Designing a minibinder against a putative transcriptional regulator

The target was a putative transcriptional regulator from Actinomycetes, possibly a single domain of it.

Target sequence: MDETQGYCSVFHRAVELIGRRWNGPIIRALLDGADRFGEIRSRIPGLTDRLLAQRLRELEREGVVERASSATTVHYTLTTKGHSLAPVIESIAQWAAAWEPPGSTSSAQGRSAADSRRR

Starting binder sequence: MFEKFSKEEKEEIEKKLKKAIAKNLRKHEKASRKRKIIAKMEGGEEREKALEKLRQERRELTRKISYLYYLLQEVRRSQ

Modelled complex:
Amino acid sequence: MDETQGYCSVFHRAVELIGRRWNGPIIRALLDGADRFGEIRSRIPGLTDRLLAQRLRELEREGVVERASSATTVHYTLTTKGHSLAPVIESIAQWAAAWEPPGSTSSAQGRSAADSRRR
Amino acid sequence: MFEKFSKEEKEEIEKKLKKAIAKNLRKHEKASRKRKIIAKMEGGEEREKALEKLRQERRELTRKISYLYYLLQEVRRSQ
């Protein structure tokens, strides 16, 4: 009974997980084989150490990532659940590439500056 | 990438890709279980060497699984 009225909630939770700021890029770095904190962070401009640590803890709690350590290193690996996000992340990347070509950010940036001067 | 293949060939490729993904996910899970066992052992150079070997194996499997998923998606897109 409750599942028929709430089955959209499963999709909603998935969208919120994937769409949370920084989660997409973090998962993409992991899918590409990055497994150390510094390696992941270096691939994502603007991401602070504090935010990355927080997001990795959240991804671990969600069963997407597993943290592992040795005497000298800590590393992160995708679970089976995490690996299955590969086609989702790839679809987002393909959609973005199709609609947001590389040259458009320069134009948007310039218009943003002009708009802020209206006051 | 898959445009030149027939529909029947694309269906067979898709089937093989799904099997390969499942196989490599099982290998990754097995490596993760082995790591948990080795991580509980008393430390030392041999333990750390074994942990590093499993780390590299899991990294290689991750890249392979990701690429297999990419190919699967490309086959499906070529319809």

All structures and changes in binding described here were predicted by computation, and none was measured.

The first design mutated the binder from R to Q at position 35, E to D at 48, R to K at 59 and R to M at 63. The set was predicted to be harmless, but brought no gain and was not kept. Q35 and D48 only grazed the target's A68 to A71 stretch, where the old residues had made backbone hydrogen bonds. K59 kept a salt bridge to target E39 but lost the one to D35, while M63 lay against target D32 and G33.

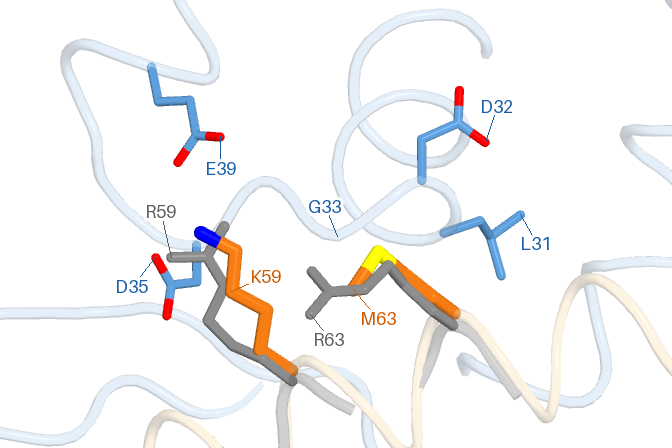
R to K at 59 and R to M at 63 near target D32, G33, D35 and E39, with old side chains gray, new ones orange and target residues blue. Each close-up shows one of several predicted models, with close polar atoms joined by dashes; some don't hold up in repeat predictions, and the text doesn't count them.

The next design combined K to V at position 36, E to D at 52, R to Y at 55 and R to E at 58. It was predicted to be very harmful. Positions 36 and 52 had little or no target contact. Y55 still touched target H75 but gave up the salt bridge to D35, and E58 lost the hydrogen bond to H75. Removing positive charge near an acidic loop may have contributed, though no mutation was isolated.

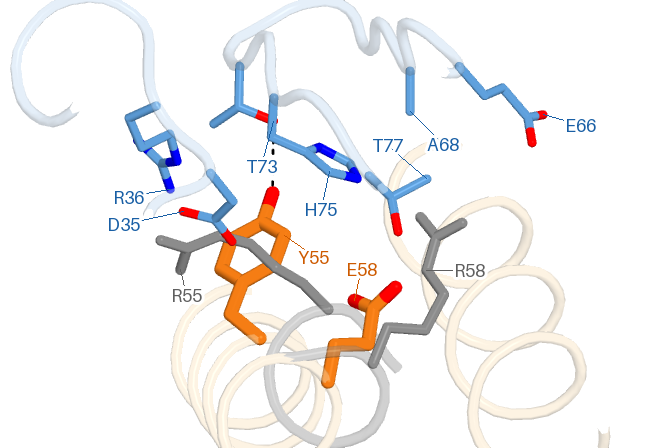
R to Y at 55 and R to E at 58, with target D35, R36, H75 and T77.

K to P at position 36, alone, was predicted to be severely harmful. The lysine had only brushed target E66, so lost contact explains little. Proline lacks the backbone NH that a helix needs, and probably distorted the binder's first helix.

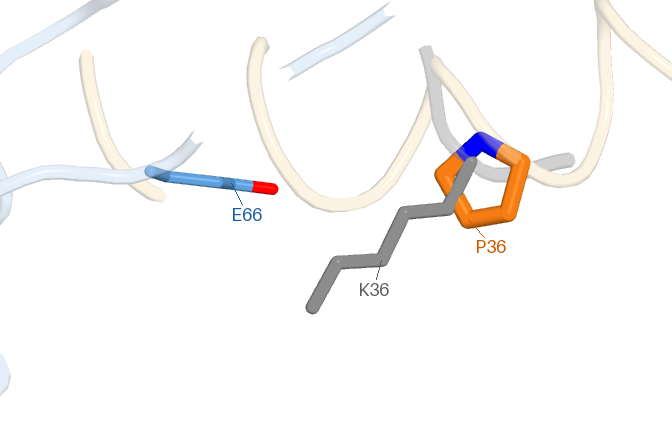
K to P at 36, with target E66.

R to K at position 35 was also predicted to be very harmful. Arginine had rested on target A68 and hydrogen-bonded to the S69 backbone, whereas lysine lay against H75. The binder's L25, H28 and E48 lost contacts too, suggesting a wider shift. The lost S69 bond is an incomplete explanation, since the first design tolerated that loss.

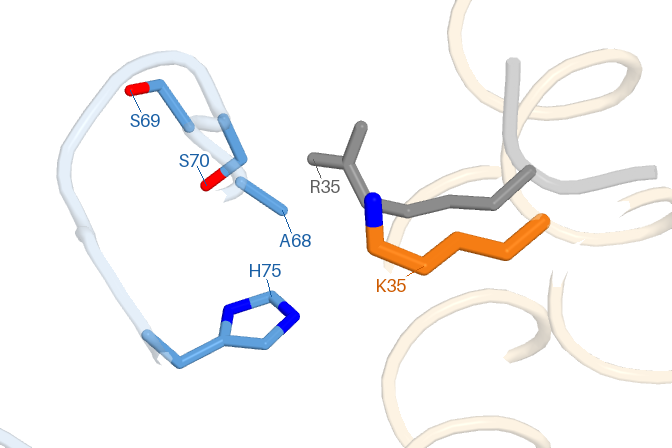
R to K at 35, with target A68, S69 and H75.

Another design carried R to Q at position 35, K to Y at 36, S to D at 66 and R to K at 77. The combination was predicted to be strongly harmful. It could not be placed reliably on the target, so its contacts are unknown. S66, on the second helix, had hydrogen-bonded to the backbone of target L31, where a charged aspartate might fit poorly.

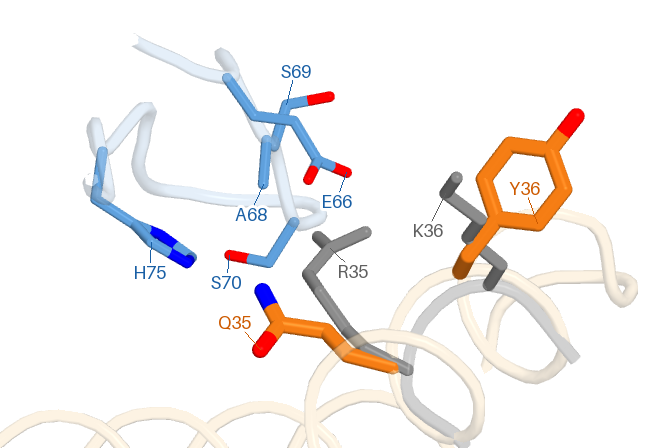
R to Q at 35 and K to Y at 36, laid onto the earlier design's pose near target E66, A68 and S69.

R to K at position 35 returned alongside Y to E at 70, Q to L at 73 and R to F at 77. Together they were predicted to be very harmful, and the binding arrangement was uncertain. The old residues at 70, 73 and 77 had met the target helix spanning P87 to Q94. K35 had been damaging alone, so little can be concluded about its companions.

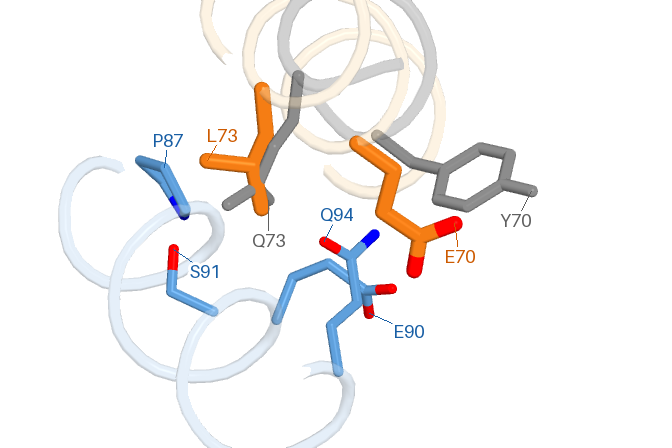
Q to L at 73 and Y to E at 70, with target P87, E90, S91 and Q94.

L to V at position 25 was predicted to be harmless. Leucine had touched target T80 and H83, while the shorter valine reached only T80, suggesting that this H83 contact was dispensable. The starting sequence remained the best design so far.

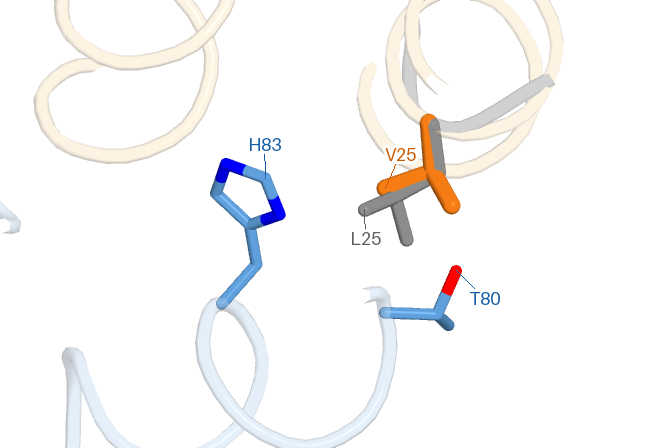
L to V at 25, with target T80 and H83.

Q to V at position 73 was predicted to be helpful, and gave a new best design so far. Glutamine had hydrogen-bonded to target S91 and the P87 backbone. Valine gave up those bonds but still sat against P87 and E90. A compact nonpolar group may suit the proline ring better, since exposed hydrogen bonds compete with water and often add little.

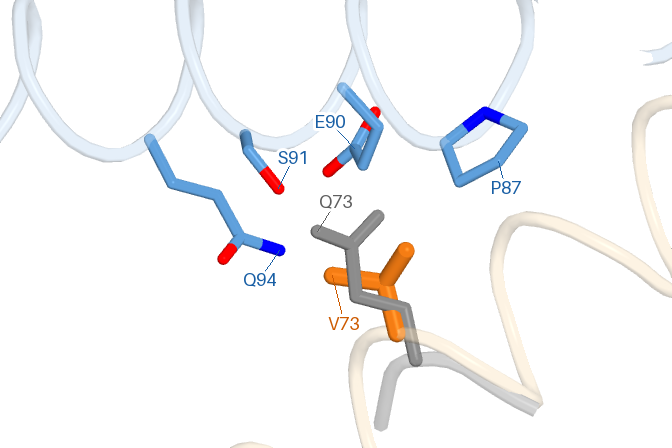
Q to V at 73, with target P87, E90 and S91.

Onto that design went K to E at position 30, R to K at 59, S to T at 66 and Y to K at 70. These were predicted to be helpful, and all were carried forward. Position 30 had no lasting target contact. K59 preserved the salt bridges to target D35 and E39, T66 retained the L31 backbone bond, and K70 lay against E90 as tyrosine had. Positive charge near E90 might help, but the largely unchanged contacts do not explain the gain.

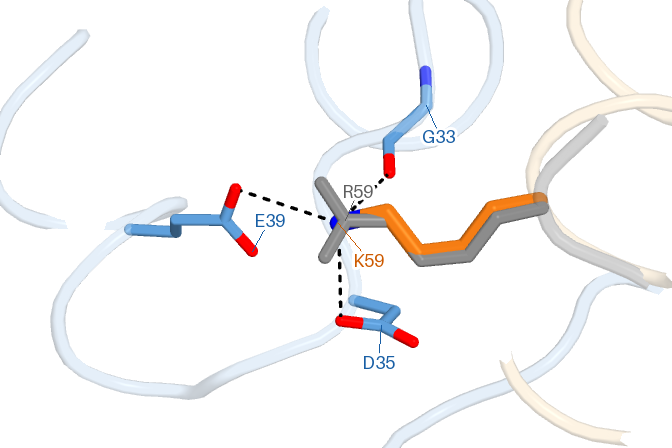
R to K at 59, with target G33, D35 and E39.

L to F at position 25, E to M at 48, R to M at 55 and Y to F at 69 were jointly predicted to be very harmful. No dependable complex emerged. Methionine could reproduce neither E48's hydrogen bonds to target S70 and A71 nor R55's salt bridge to D35. The aromatic replacements, near target T80 and P87 respectively, could also have mattered.

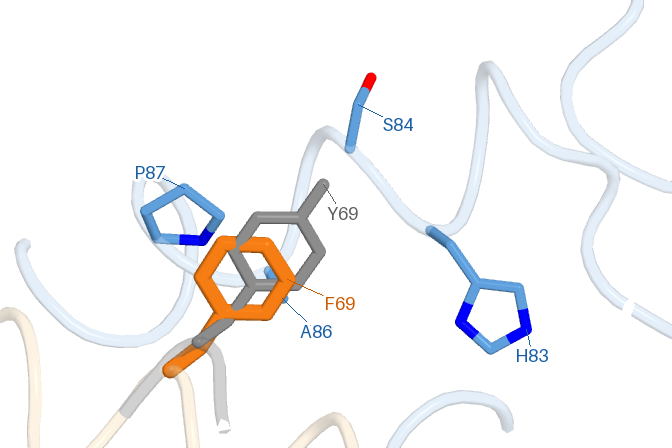
Y to F at 69, with target H83, S84, A86 and P87.

On its own, R to K at position 58 was predicted to be harmless, and it was not adopted. Lysine stayed against target T77 but lost the hydrogen bond to H75, which therefore seemed inessential.

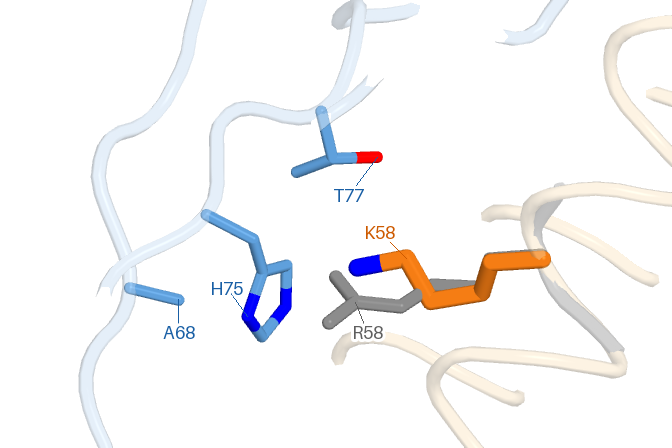
R to K at 58, with target H75 and T77.

The following design made E to K at position 30, T to P at 66, Y to K at 67 and V to Q at 73. It was predicted to be strongly harmful. Positions 30 and 67 remained without stable target contacts. P66 touched target L31 and A86 but lost the L31 backbone bond, and Q73 regained its earlier hydrogen bonds. Proline may have disturbed the second helix, compounding the reversal of a helpful mutation.

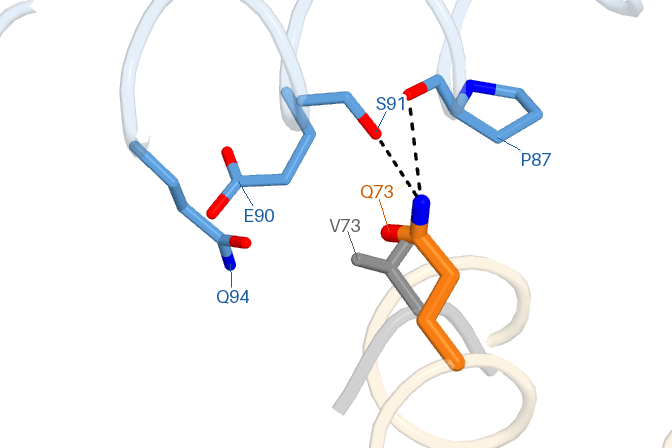
V to Q at 73, with target P87, E90 and S91.

R to W at position 35, I to E at 65, T to S at 66 and Y to M at 69 came next. They were predicted to be very harmful, leaving the binder's placement unresolved. I65 had rested against target H83, and Y69 had covered S84, A86 and P87. Adding charge and removing a ring there could have spoiled the fit, as could tryptophan's bulk at 35.

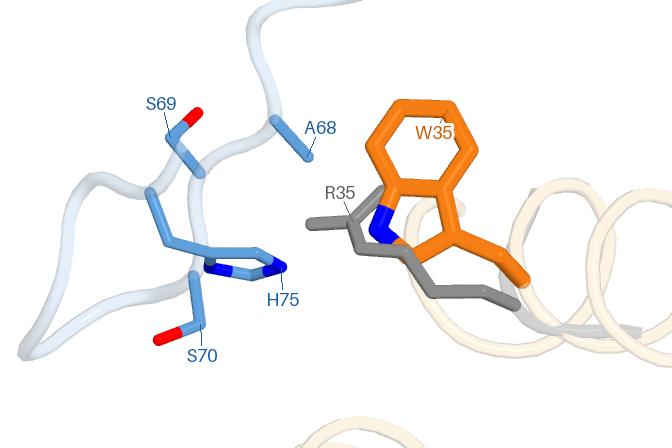
R to W at 35, laid onto the earlier design's pose near target A68, S69 and H75.

S to L at position 32, R to Y at 35, K to R at 53 and R to K at 58 were predicted to be helpful, and this became the best design so far. L32 reached target T77, with which serine had no lasting contact. Y35 traded the S69 backbone bond for contact across target A68, S69 and H75. R53 stayed off the interface, and K58 here kept the H75 hydrogen bond. Since K58 alone had made no difference, better coverage of the target's strands by L32 and Y35 is a plausible, unproven cause.

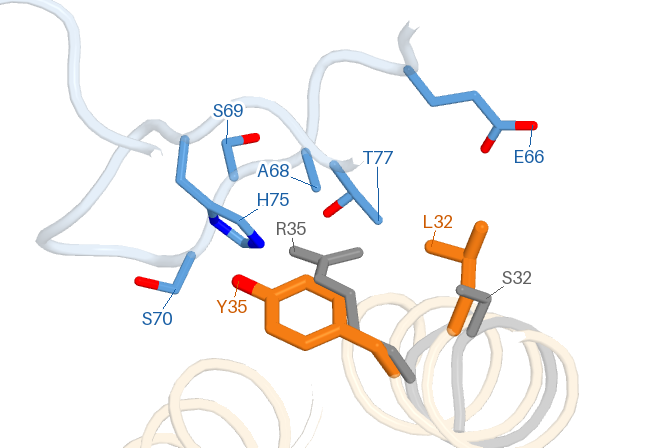
R to Y at 35 and S to L at 32, with target A68, S69, H75 and T77.

R to A at position 77 was predicted to be harmless, though arginine was retained. Alanine lost the hydrogen bond to target Q94 and scarcely reached that residue, suggesting that this end of the interface contributed little.

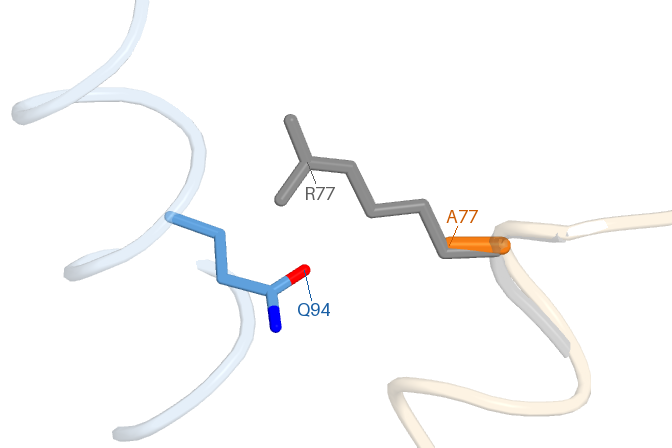
R to A at 77, with target Q94.

E to L at position 29, L to P at 51, R to Y at 55 and I to Y at 65 were predicted to be severely harmful. No trustworthy arrangement was found. The mutations removed the groups bonding to target T80 and D35, put proline in the second helix near target S70, and added bulk beside target H83. Any of these could have contributed.

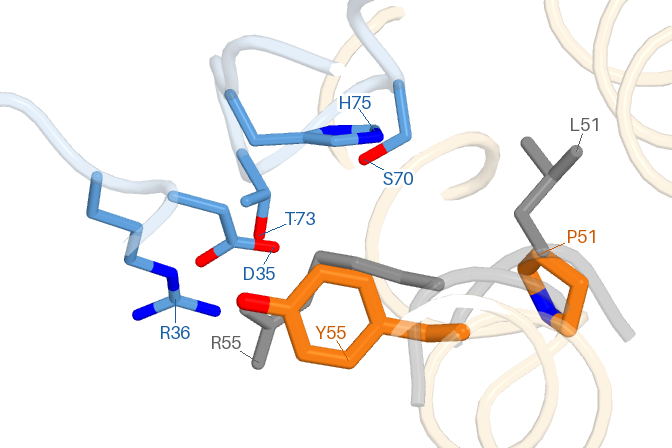
R to Y at 55 and L to P at 51, laid onto the earlier design's pose near target D35, R36, S70 and H75.

The best design overall carried E30, L32, Y35, R53, K58, K59, T66, K70 and V73. It was predicted to bind far better than the start, with a confidently modelled interface.

Final binder sequence: MFEKFSKEEKEEIEKKLKKAIAKNLRKHEEALRKYKIIAKMEGGEEREKALERLRQEKKELTRKITYLYKLLVEVRRSQ

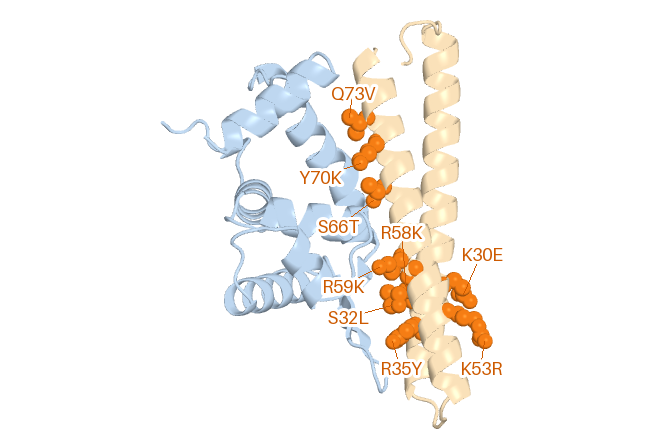
The whole final complex, with the target pale blue, the binder pale orange and side chains that differ from the start as orange spheres.

The predictions favor a small nonpolar side chain at binder position 73 against target P87, the only gain traced to a single mutation. With less certainty, they favor leucine at 32 and tyrosine at 35 over the target's strands, and positive residues at 55 and 59 facing target D35 and E39. The best design also had a small hydroxyl side chain at 66 by target L31, I65 and Y69 along the target's H83 to P87 surface, and hydrogen bonds from E29 and E48, though none was tested alone. Positions 25, 58 and 77 tolerated shorter side chains. The predictions argue against proline within either helix and lysine at 35. Every design that replaced R55 also fared badly, although always with other mutations present.